Researcher: The target is a NIPSNAP domain-containing protein, with this sequence: MSQYQLRVYTLRSPEALVAYENIWSQHIPGMAKHRITTHGVWTVPAAPGSEEPQLYALVSYRDADDVQERLEAYLSSPEFRADMEGFDISQIVGVAESVLTPTADSPLR

The starting binder is a nanobody: QLQLVESGGGLVQAGGSMRLSCAASRNPFIPTMGWHRQAPGKQRELVAKILVSKTSYADSVKGRFTISRDNTKNTVYLQMNSLKVEDTAVYYCAASLVGARLSYWGQGTQVTVSS

Modelled complex:
Amino acid sequence: MSQYQLRVYTLRSPEALVAYENIWSQHIPGMAKHRITTHGVWTVPAAPGSEEPQLYALVSYRDADDVQERLEAYLSSPEFRADMEGFDISQIVGVAESVLTPTADSPLR
Amino acid sequence: QLQLVESGGGLVQAGGSMRLSCAASRNPFIPTMGWHRQAPGKQRELVAKILVSKTSYADSVKGRFTISRDNTKNTVYLQMNSLKVEDTAVYYCAASLVGARLSYWGQGTQVTVSS
């Protein structure tokens, strides 16, 4: 059984979203080295009258792992730093998370 | 484990200014950093928070305190102006690796505002 986390990133612009999509494609194998599994990455366009679109990412951690420890190791890693090279982090204007517990019949457990 | 170390506290007269600093012992990406304070006999309360570049403040300090950060050093600052005796407290640096919920805490630094 796994511990699931939905991450929601709000980007300053559609251009920042495209750049961040590319960052996330690189993050997937790097996170896997740290026992963080990516189940999906989605985009949501900005609402009418807004320029702040979102990226959603669903990840999981092994049941026995400490989530903060795994995340700290990844965010300190050379692969994370390499992925983020050249990306302007001020383009991320919001970060939110939800801890998710699978239901009994969930395809992801 | 990520460690946070505050500096810059001390004694200041009312109306004065003071700048607090907090440095992380390691250099992970830290989306959220902030400051809480605890006055004698009171509960710890949020003072200011910065998510990457977006700031928020407690109503009691708006217009007087400014939070900023140096992302290259994982260092956060609190500039405190127009200090009041009521600002006397232990100030704690805090951080989060996953968003808005702060889960790493420093040891605290004393700020004392005398009349």

Modeller: All structures and outcomes here are computed predictions, with no experimental measurement behind them.

Researcher: Numbering sequentially along each chain, the binder's framework residue Tyr104 rests against the target's Gln68. What does Y104H do?

Modeller: It is expected to reduce affinity. The variant cannot be placed reliably on the target, so there are no new contacts to interpret. Perhaps the smaller, more polar ring covers Gln68 less well.

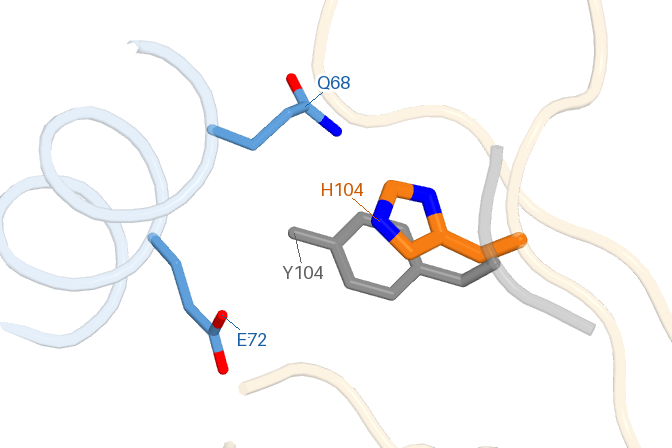
Y104H is shown with the old side chain in gray, the new one in orange, and target residues Gln68 and Glu72 in blue. Dashes in these pictures mark polar contacts in a single prediction; the discussion ignores those that don't recur across predictions.

Researcher: In CDR2, Val52 touches the target's Ile89. How does V52Y fare?

Modeller: Predicted affinity increases greatly, making this the best design so far. Tyr52 keeps Ile89 and also reaches the target's Ile92 and Val95, so the larger ring probably buries more of this hydrophobic patch. Binder Ser53 now meets target Ser90, and binder Arg101 gains a backbone hydrogen bond to target Glu97.

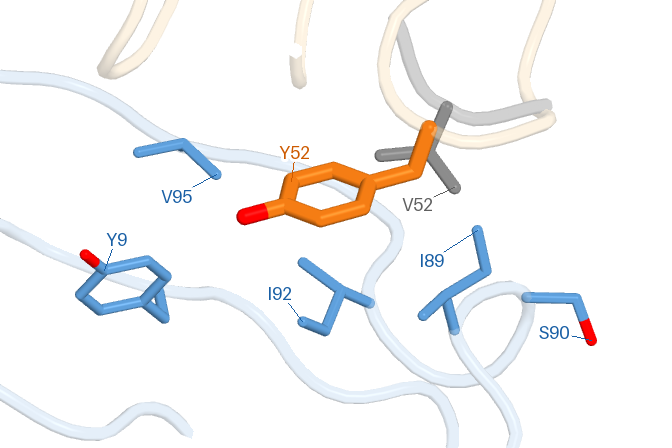
V52Y appears beside the target's Ile89, Ile92 and Val95.

Researcher: With Tyr52 carried forward, what about P28G? That CDR1 proline lies against the target's Leu75.

Modeller: The variant is a much poorer predicted binder, with no dependable bound arrangement. Proline offers a nonpolar ring and restricts the backbone, so glycine may both remove a contact and loosen the loop.

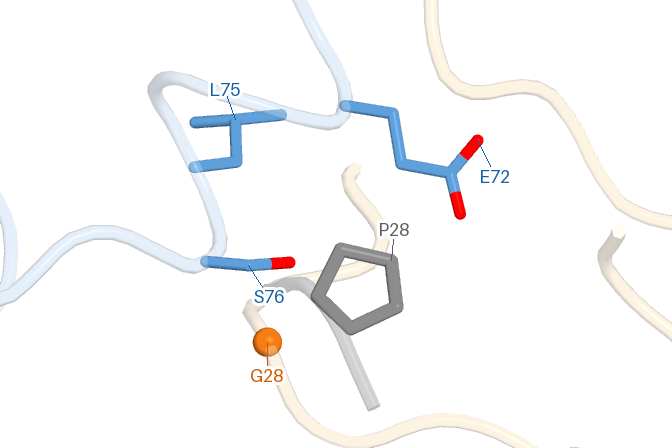
P28G is drawn with the target's Glu72, Leu75 and Ser76.

Researcher: Leu97 in CDR3 sits on a target helix, touching Leu71, Glu72 and Leu75. What happens with L97Y?

Modeller: Predicted affinity decreases sharply. Tyrosine keeps those neighbours and adds packing and a backbone hydrogen bond with target Gln68. However, binder Leu2 and Arg101 lose their backbone hydrogen bonds to the target, and binder Val98 leaves target Arg7. Accommodating the ring seems to disturb the surrounding interface.

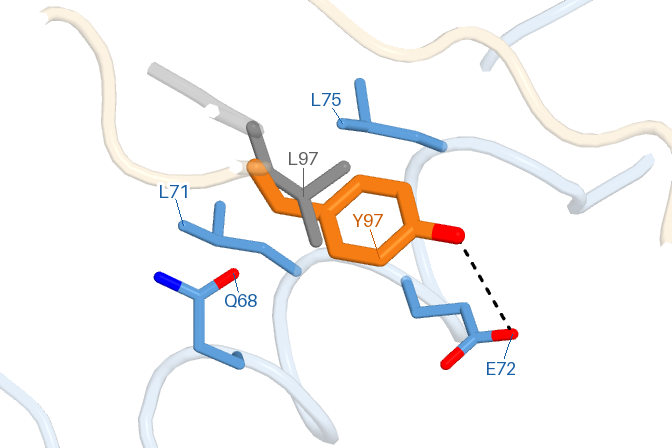
L97Y is shown against the target's Gln68, Leu71, Glu72 and Leu75.

Researcher: And L97I, replacing the same helix-facing leucine with its isomer?

Modeller: That is also expected to reduce affinity greatly. Ile97 touches target Leu71 and Glu72 but misses Leu75, and the same contacts from binder Val98 and Arg101 disappear. Isoleucine branches nearer the backbone, which suggests that this site depends on leucine's shape as well as its hydrophobicity.

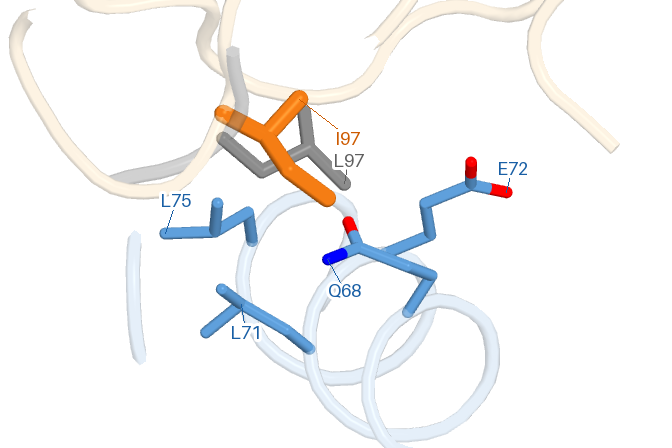
L97I appears with the target's Leu71, Glu72 and Leu75.

Researcher: Gly99 in CDR3 only grazes the target's Val95 and Glu97. What is predicted for G99D?

Modeller: A large decrease in predicted affinity. Asp99 settles against both residues and makes a backbone hydrogen bond to Glu97, while binder Arg101 loses its own. The edit also puts a negative charge beside that glutamate, and repulsion probably adds to any cost of giving up glycine.

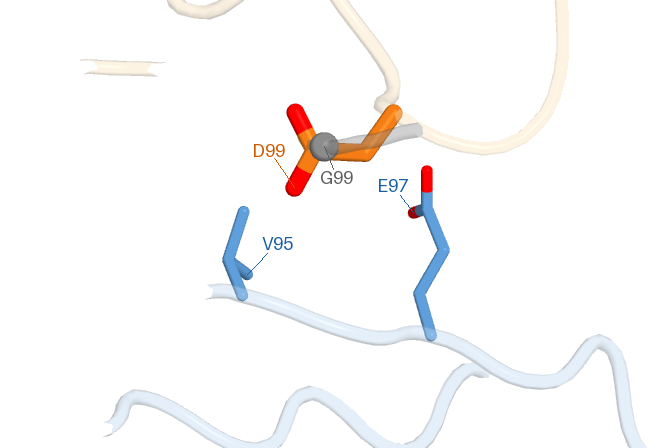
G99D is drawn beside the target's Val95 and Glu97.

Researcher: Arg26 in CDR1 forms a salt bridge with the target's Glu72. How does R26K compare?

Modeller: It is expected to enhance affinity, and Lys26 joins Tyr52 in the best design so far. The salt bridge persists, and binder Ser103 gains a hydrogen bond to target Gln68. Lysine's more compact charged group may let the binder sit better along the helix, though the contacts do not establish that.

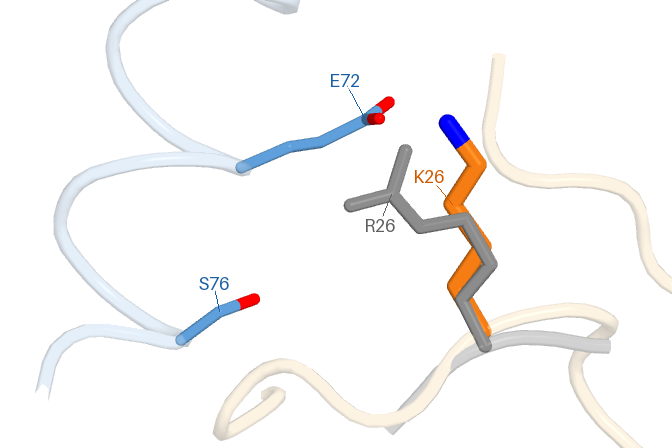
R26K is shown near the target's Glu72 and Ser76.

Researcher: Binder Tyr52 spans the target's Ile89, Ile92 and Val95. What does Y52A do?

Modeller: Predicted affinity falls steeply, and the binder's position becomes uncertain. A methyl group presumably cannot cover the hydrophobic surface that the ring reaches.

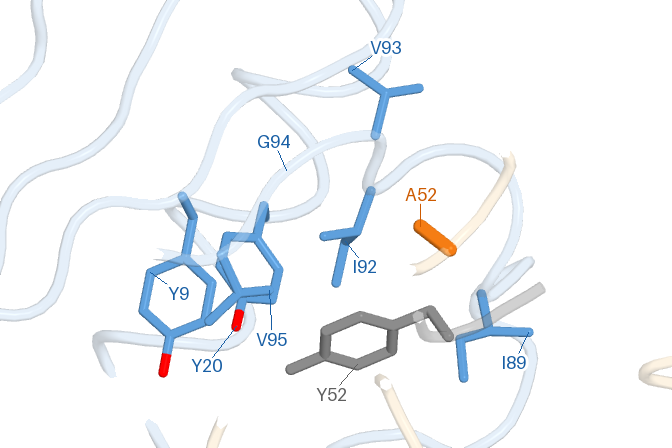
Y52A appears among target residues including Ile89, Ile92 and Val95.

Researcher: Its CDR2 neighbour Leu51 lies over the target's Gly94 and Val95. What about L51K?

Modeller: This is a far poorer predicted binder, and no trustworthy complex emerges. Leucine suits that nonpolar stretch of strand, whereas lysine may have to shed water from its charged tip without enough compensation.

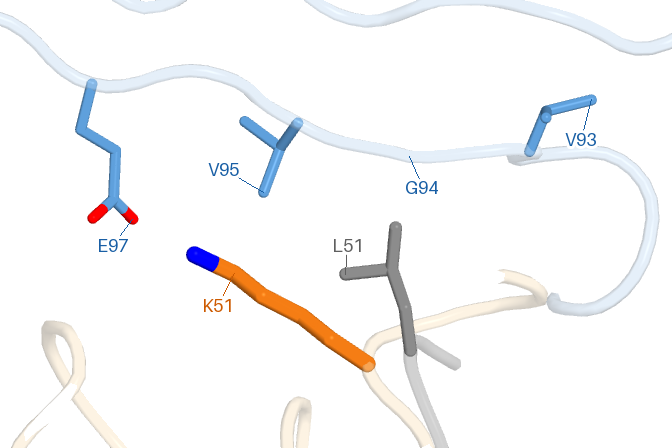
L51K is drawn with the target's Val93, Gly94, Val95 and Glu97.

Researcher: Back at binder Gly99, with its faint contact with target Val95 and Glu97, how does G99S fare?

Modeller: It is expected to reduce affinity substantially. Serine merely brushes target Val95, Ala96 and Glu97. Binder Ala100 loses a backbone hydrogen bond to Glu97, and binder Phe29 replaces Tyr52 against target Ile89. Since even a small, neutral side chain is costly, the loop may need a backbone shape that favors glycine.

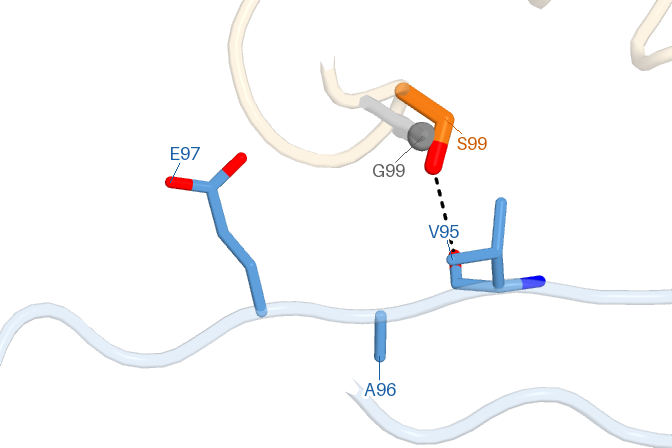
G99S is shown alongside the target's Val95, Ala96 and Glu97.

Researcher: Val98 in CDR3 contacts the target's Arg7 and Glu97. What follows from V98T?

Modeller: The variant is a better predicted binder and becomes the best design so far. Thr98 stays against Glu97 and hydrogen bonds to it, while binder Arg101 gains a salt bridge to the same glutamate. Some contacts go, including binder Tyr52's with target Val95. Threonine keeps valine's branched shape but swaps a methyl for a hydroxyl, which likely suits these charged surroundings.

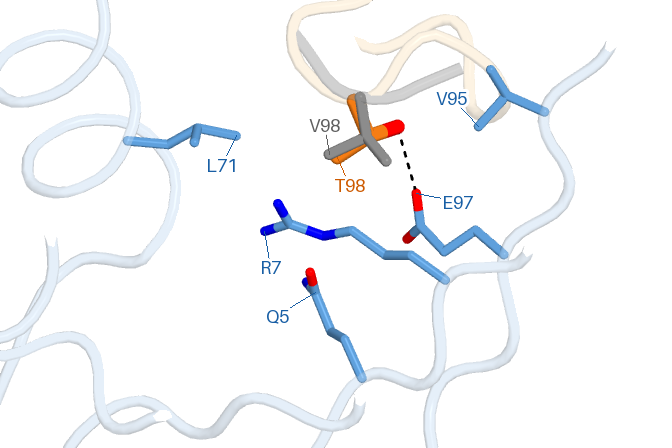
V98T appears with target residues including Arg7, Val95 and Glu97.

Researcher: With Lys26, Tyr52 and Thr98 in the binder, its Tyr104 both touches and hydrogen bonds to target Gln68. What does Y104D do?

Modeller: Predicted affinity decreases. Asp104 still hydrogen bonds to Gln68 but no longer packs there, although binder Leu97 gains contact with it. Together with the histidine variant, this suggests that tyrosine's broad ring supplies something a polar contact alone does not.

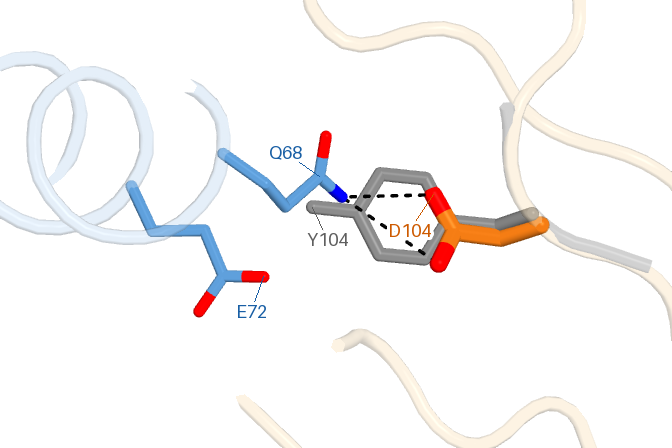
Y104D is drawn near the target's Gln68 and Glu72.

Researcher: Phe29 in CDR1 meets the target's Phe80, and its backbone hydrogen bonds to that of target Leu75. And F29T?

Modeller: That gives a poorer predicted binder. Thr29 has no persistent target contact, binder Lys26 loses its salt bridge, and binder Pro28 leaves target Glu72 and Leu75. New contacts from binder Leu51 and Thr98 apparently fail to compensate. The aromatic ring probably anchors this whole stretch of CDR1.

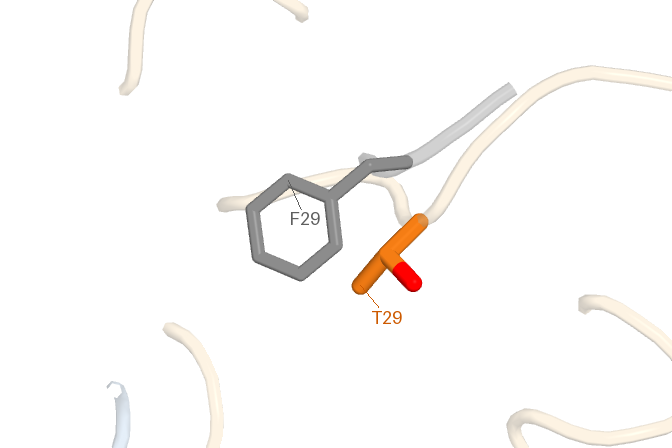
F29T is shown with the old binder laid onto the new pose, and no target residue close enough to draw.

Researcher: Binder Tyr52 now rests on the target's Ile89 and Ile92. What happens with Y52R?

Modeller: A large reduction in affinity is expected, and the binding geometry is unresolved. Arginine is long but charged, and likely a poor partner for isoleucines, so size alone does not seem to explain the preference for tyrosine.

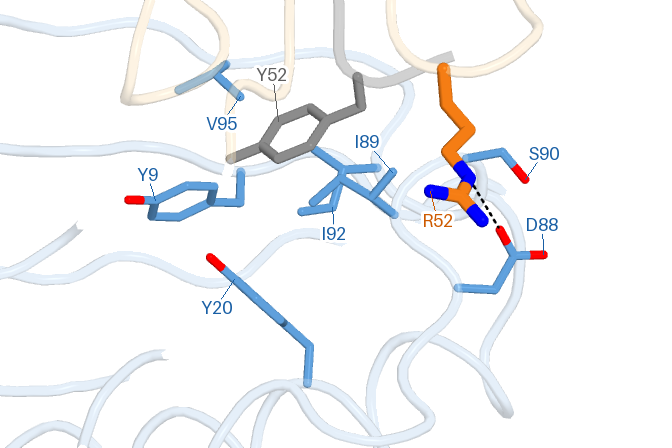
Y52R appears amid target residues including Asp88, Ile89, Ile92 and Val95.

Researcher: What about K26M, at the binder lysine that pairs with target Glu72?

Modeller: Predicted affinity drops a long way. Methionine still touches Glu72 but cannot form a salt bridge. Binder Tyr104 gains contacts with that glutamate, while binder Pro28 leaves it and binder Lys54 loses a hydrogen bond to the backbone of target Val93. Arginine and lysine both make the bridge, so positive charge is probably the key here.

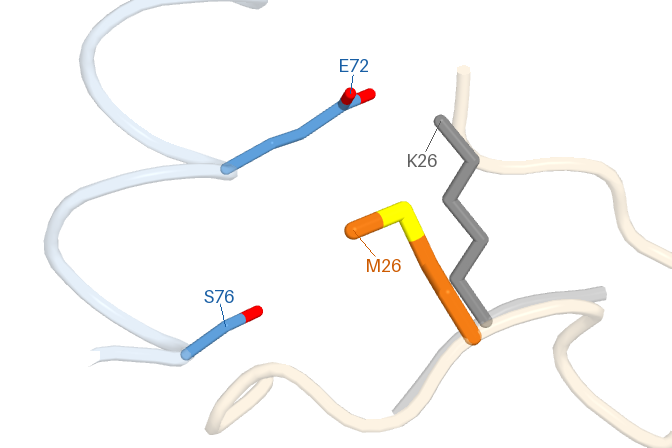
K26M is drawn beside the target's Glu72 and Ser76.

Researcher: How does Y52G fare, at the binder tyrosine covering target Ile89 and Ile92?

Modeller: It is expected to reduce affinity. Gly52 only skims target Ser90 and Ile92, and the binder shifts. Its Phe29 finds target Met84, Phe87 and Ile92, while its Lys26 and Pro28 lose their helix contacts. That partial replacement of hydrophobic packing might explain why the penalty is milder than with alanine or arginine.

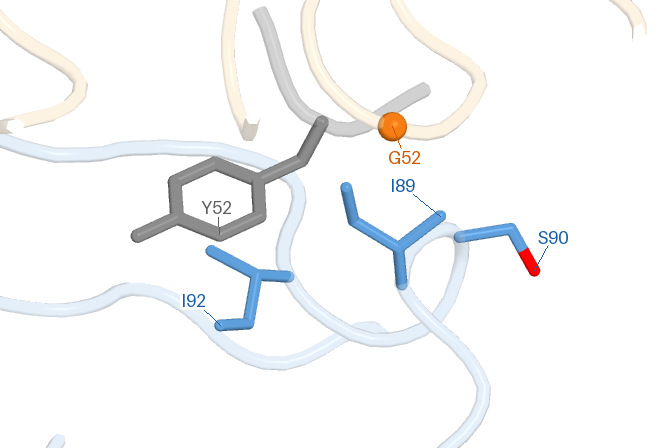
Y52G is shown with the target's Ile89, Ser90 and Ile92, the old binder laid onto the new pose.

Researcher: Arg101 in CDR3 has a salt bridge to target Glu97. What does R101I do?

Modeller: Predicted affinity is essentially unchanged, and the best design so far keeps arginine. Ile101 lies against Glu97 instead. Either that packing offsets the lost bridge, or the bridge contributes little, as is common for charge pairs exposed to water.

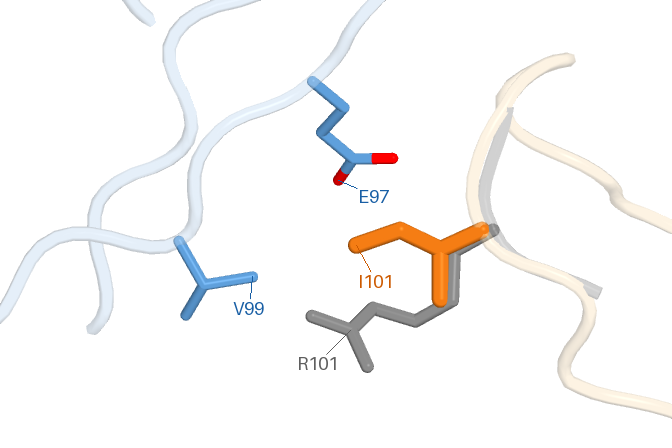
R101I appears next to the target's Glu97 and Val99.

Researcher: Binder Gly99 now just grazes target Val95. What is the effect of G99F?

Modeller: The variant is a much poorer predicted binder. Phe99 presses against Val95 and makes a backbone hydrogen bond to target Glu97, but binder Leu51 loses target Gly94 and Val95. The ring may compete for that surface, and the similar results with aspartate and serine point to a need for glycine itself.

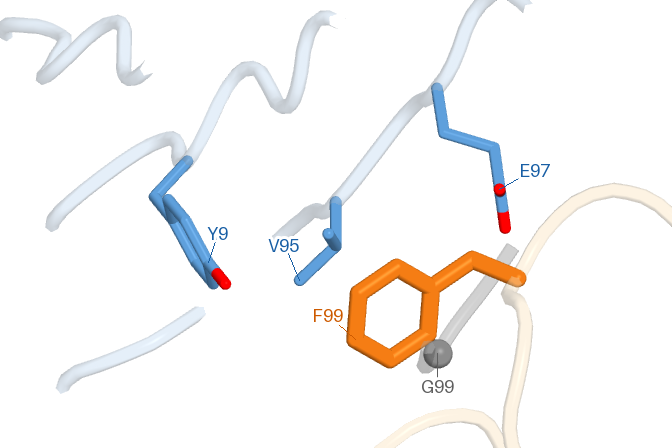
G99F is drawn with the target's Tyr9, Val95 and Glu97.

Researcher: Which design is best overall?

Modeller: The one carrying R26K, V52Y and V98T, a far better predicted binder than the start, with a confidently modelled interface. Its sequence is: QLQLVESGGGLVQAGGSMRLSCAASKNPFIPTMGWHRQAPGKQRELVAKILYSKTSYADSVKGRFTISRDNTKNTVYLQMNSLKVEDTAVYYCAASLTGARLSYWGQGTQVTVSS

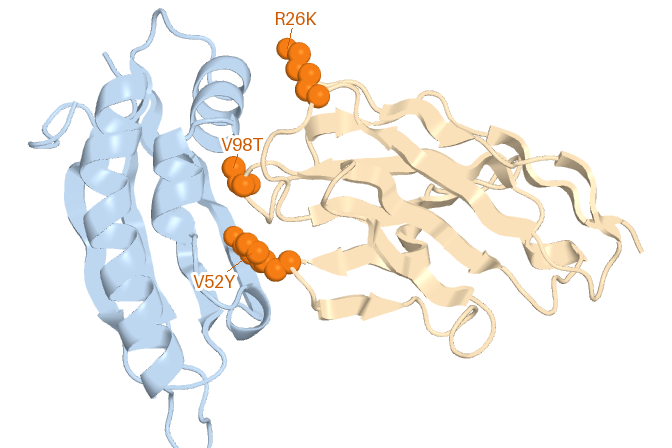
The whole final complex shows the target in pale blue, the binder in pale orange, and side chains that differ from the start as orange spheres.

Researcher: What does this target want from a binder?

Modeller: The predictions favor well-fitted hydrophobic and aromatic side chains. The binder's Tyr52 covers target Ile89 and Ile92, its Leu51 lies over target Gly94 and Val95, its Phe29 meets target Phe80, and its Pro28 and Leu97 hold the target helix around Leu75.

Around these, they favor specific polar partners: a positive charge at binder position 26, preferably lysine, for target Glu72, threonine at 98 for target Glu97, and tyrosine at 104 for target Gln68. Binder position 99 does best as glycine, while 101 accepts arginine or isoleucine.

On the binder, they disfavor positive charge at 51 or 52, smaller side chains at 28, 29, 52 or 104, a neutral replacement at 26, and extra bulk or altered branching at 97. Added contacts at one position are no guarantee of higher predicted affinity, because they can cost contacts elsewhere.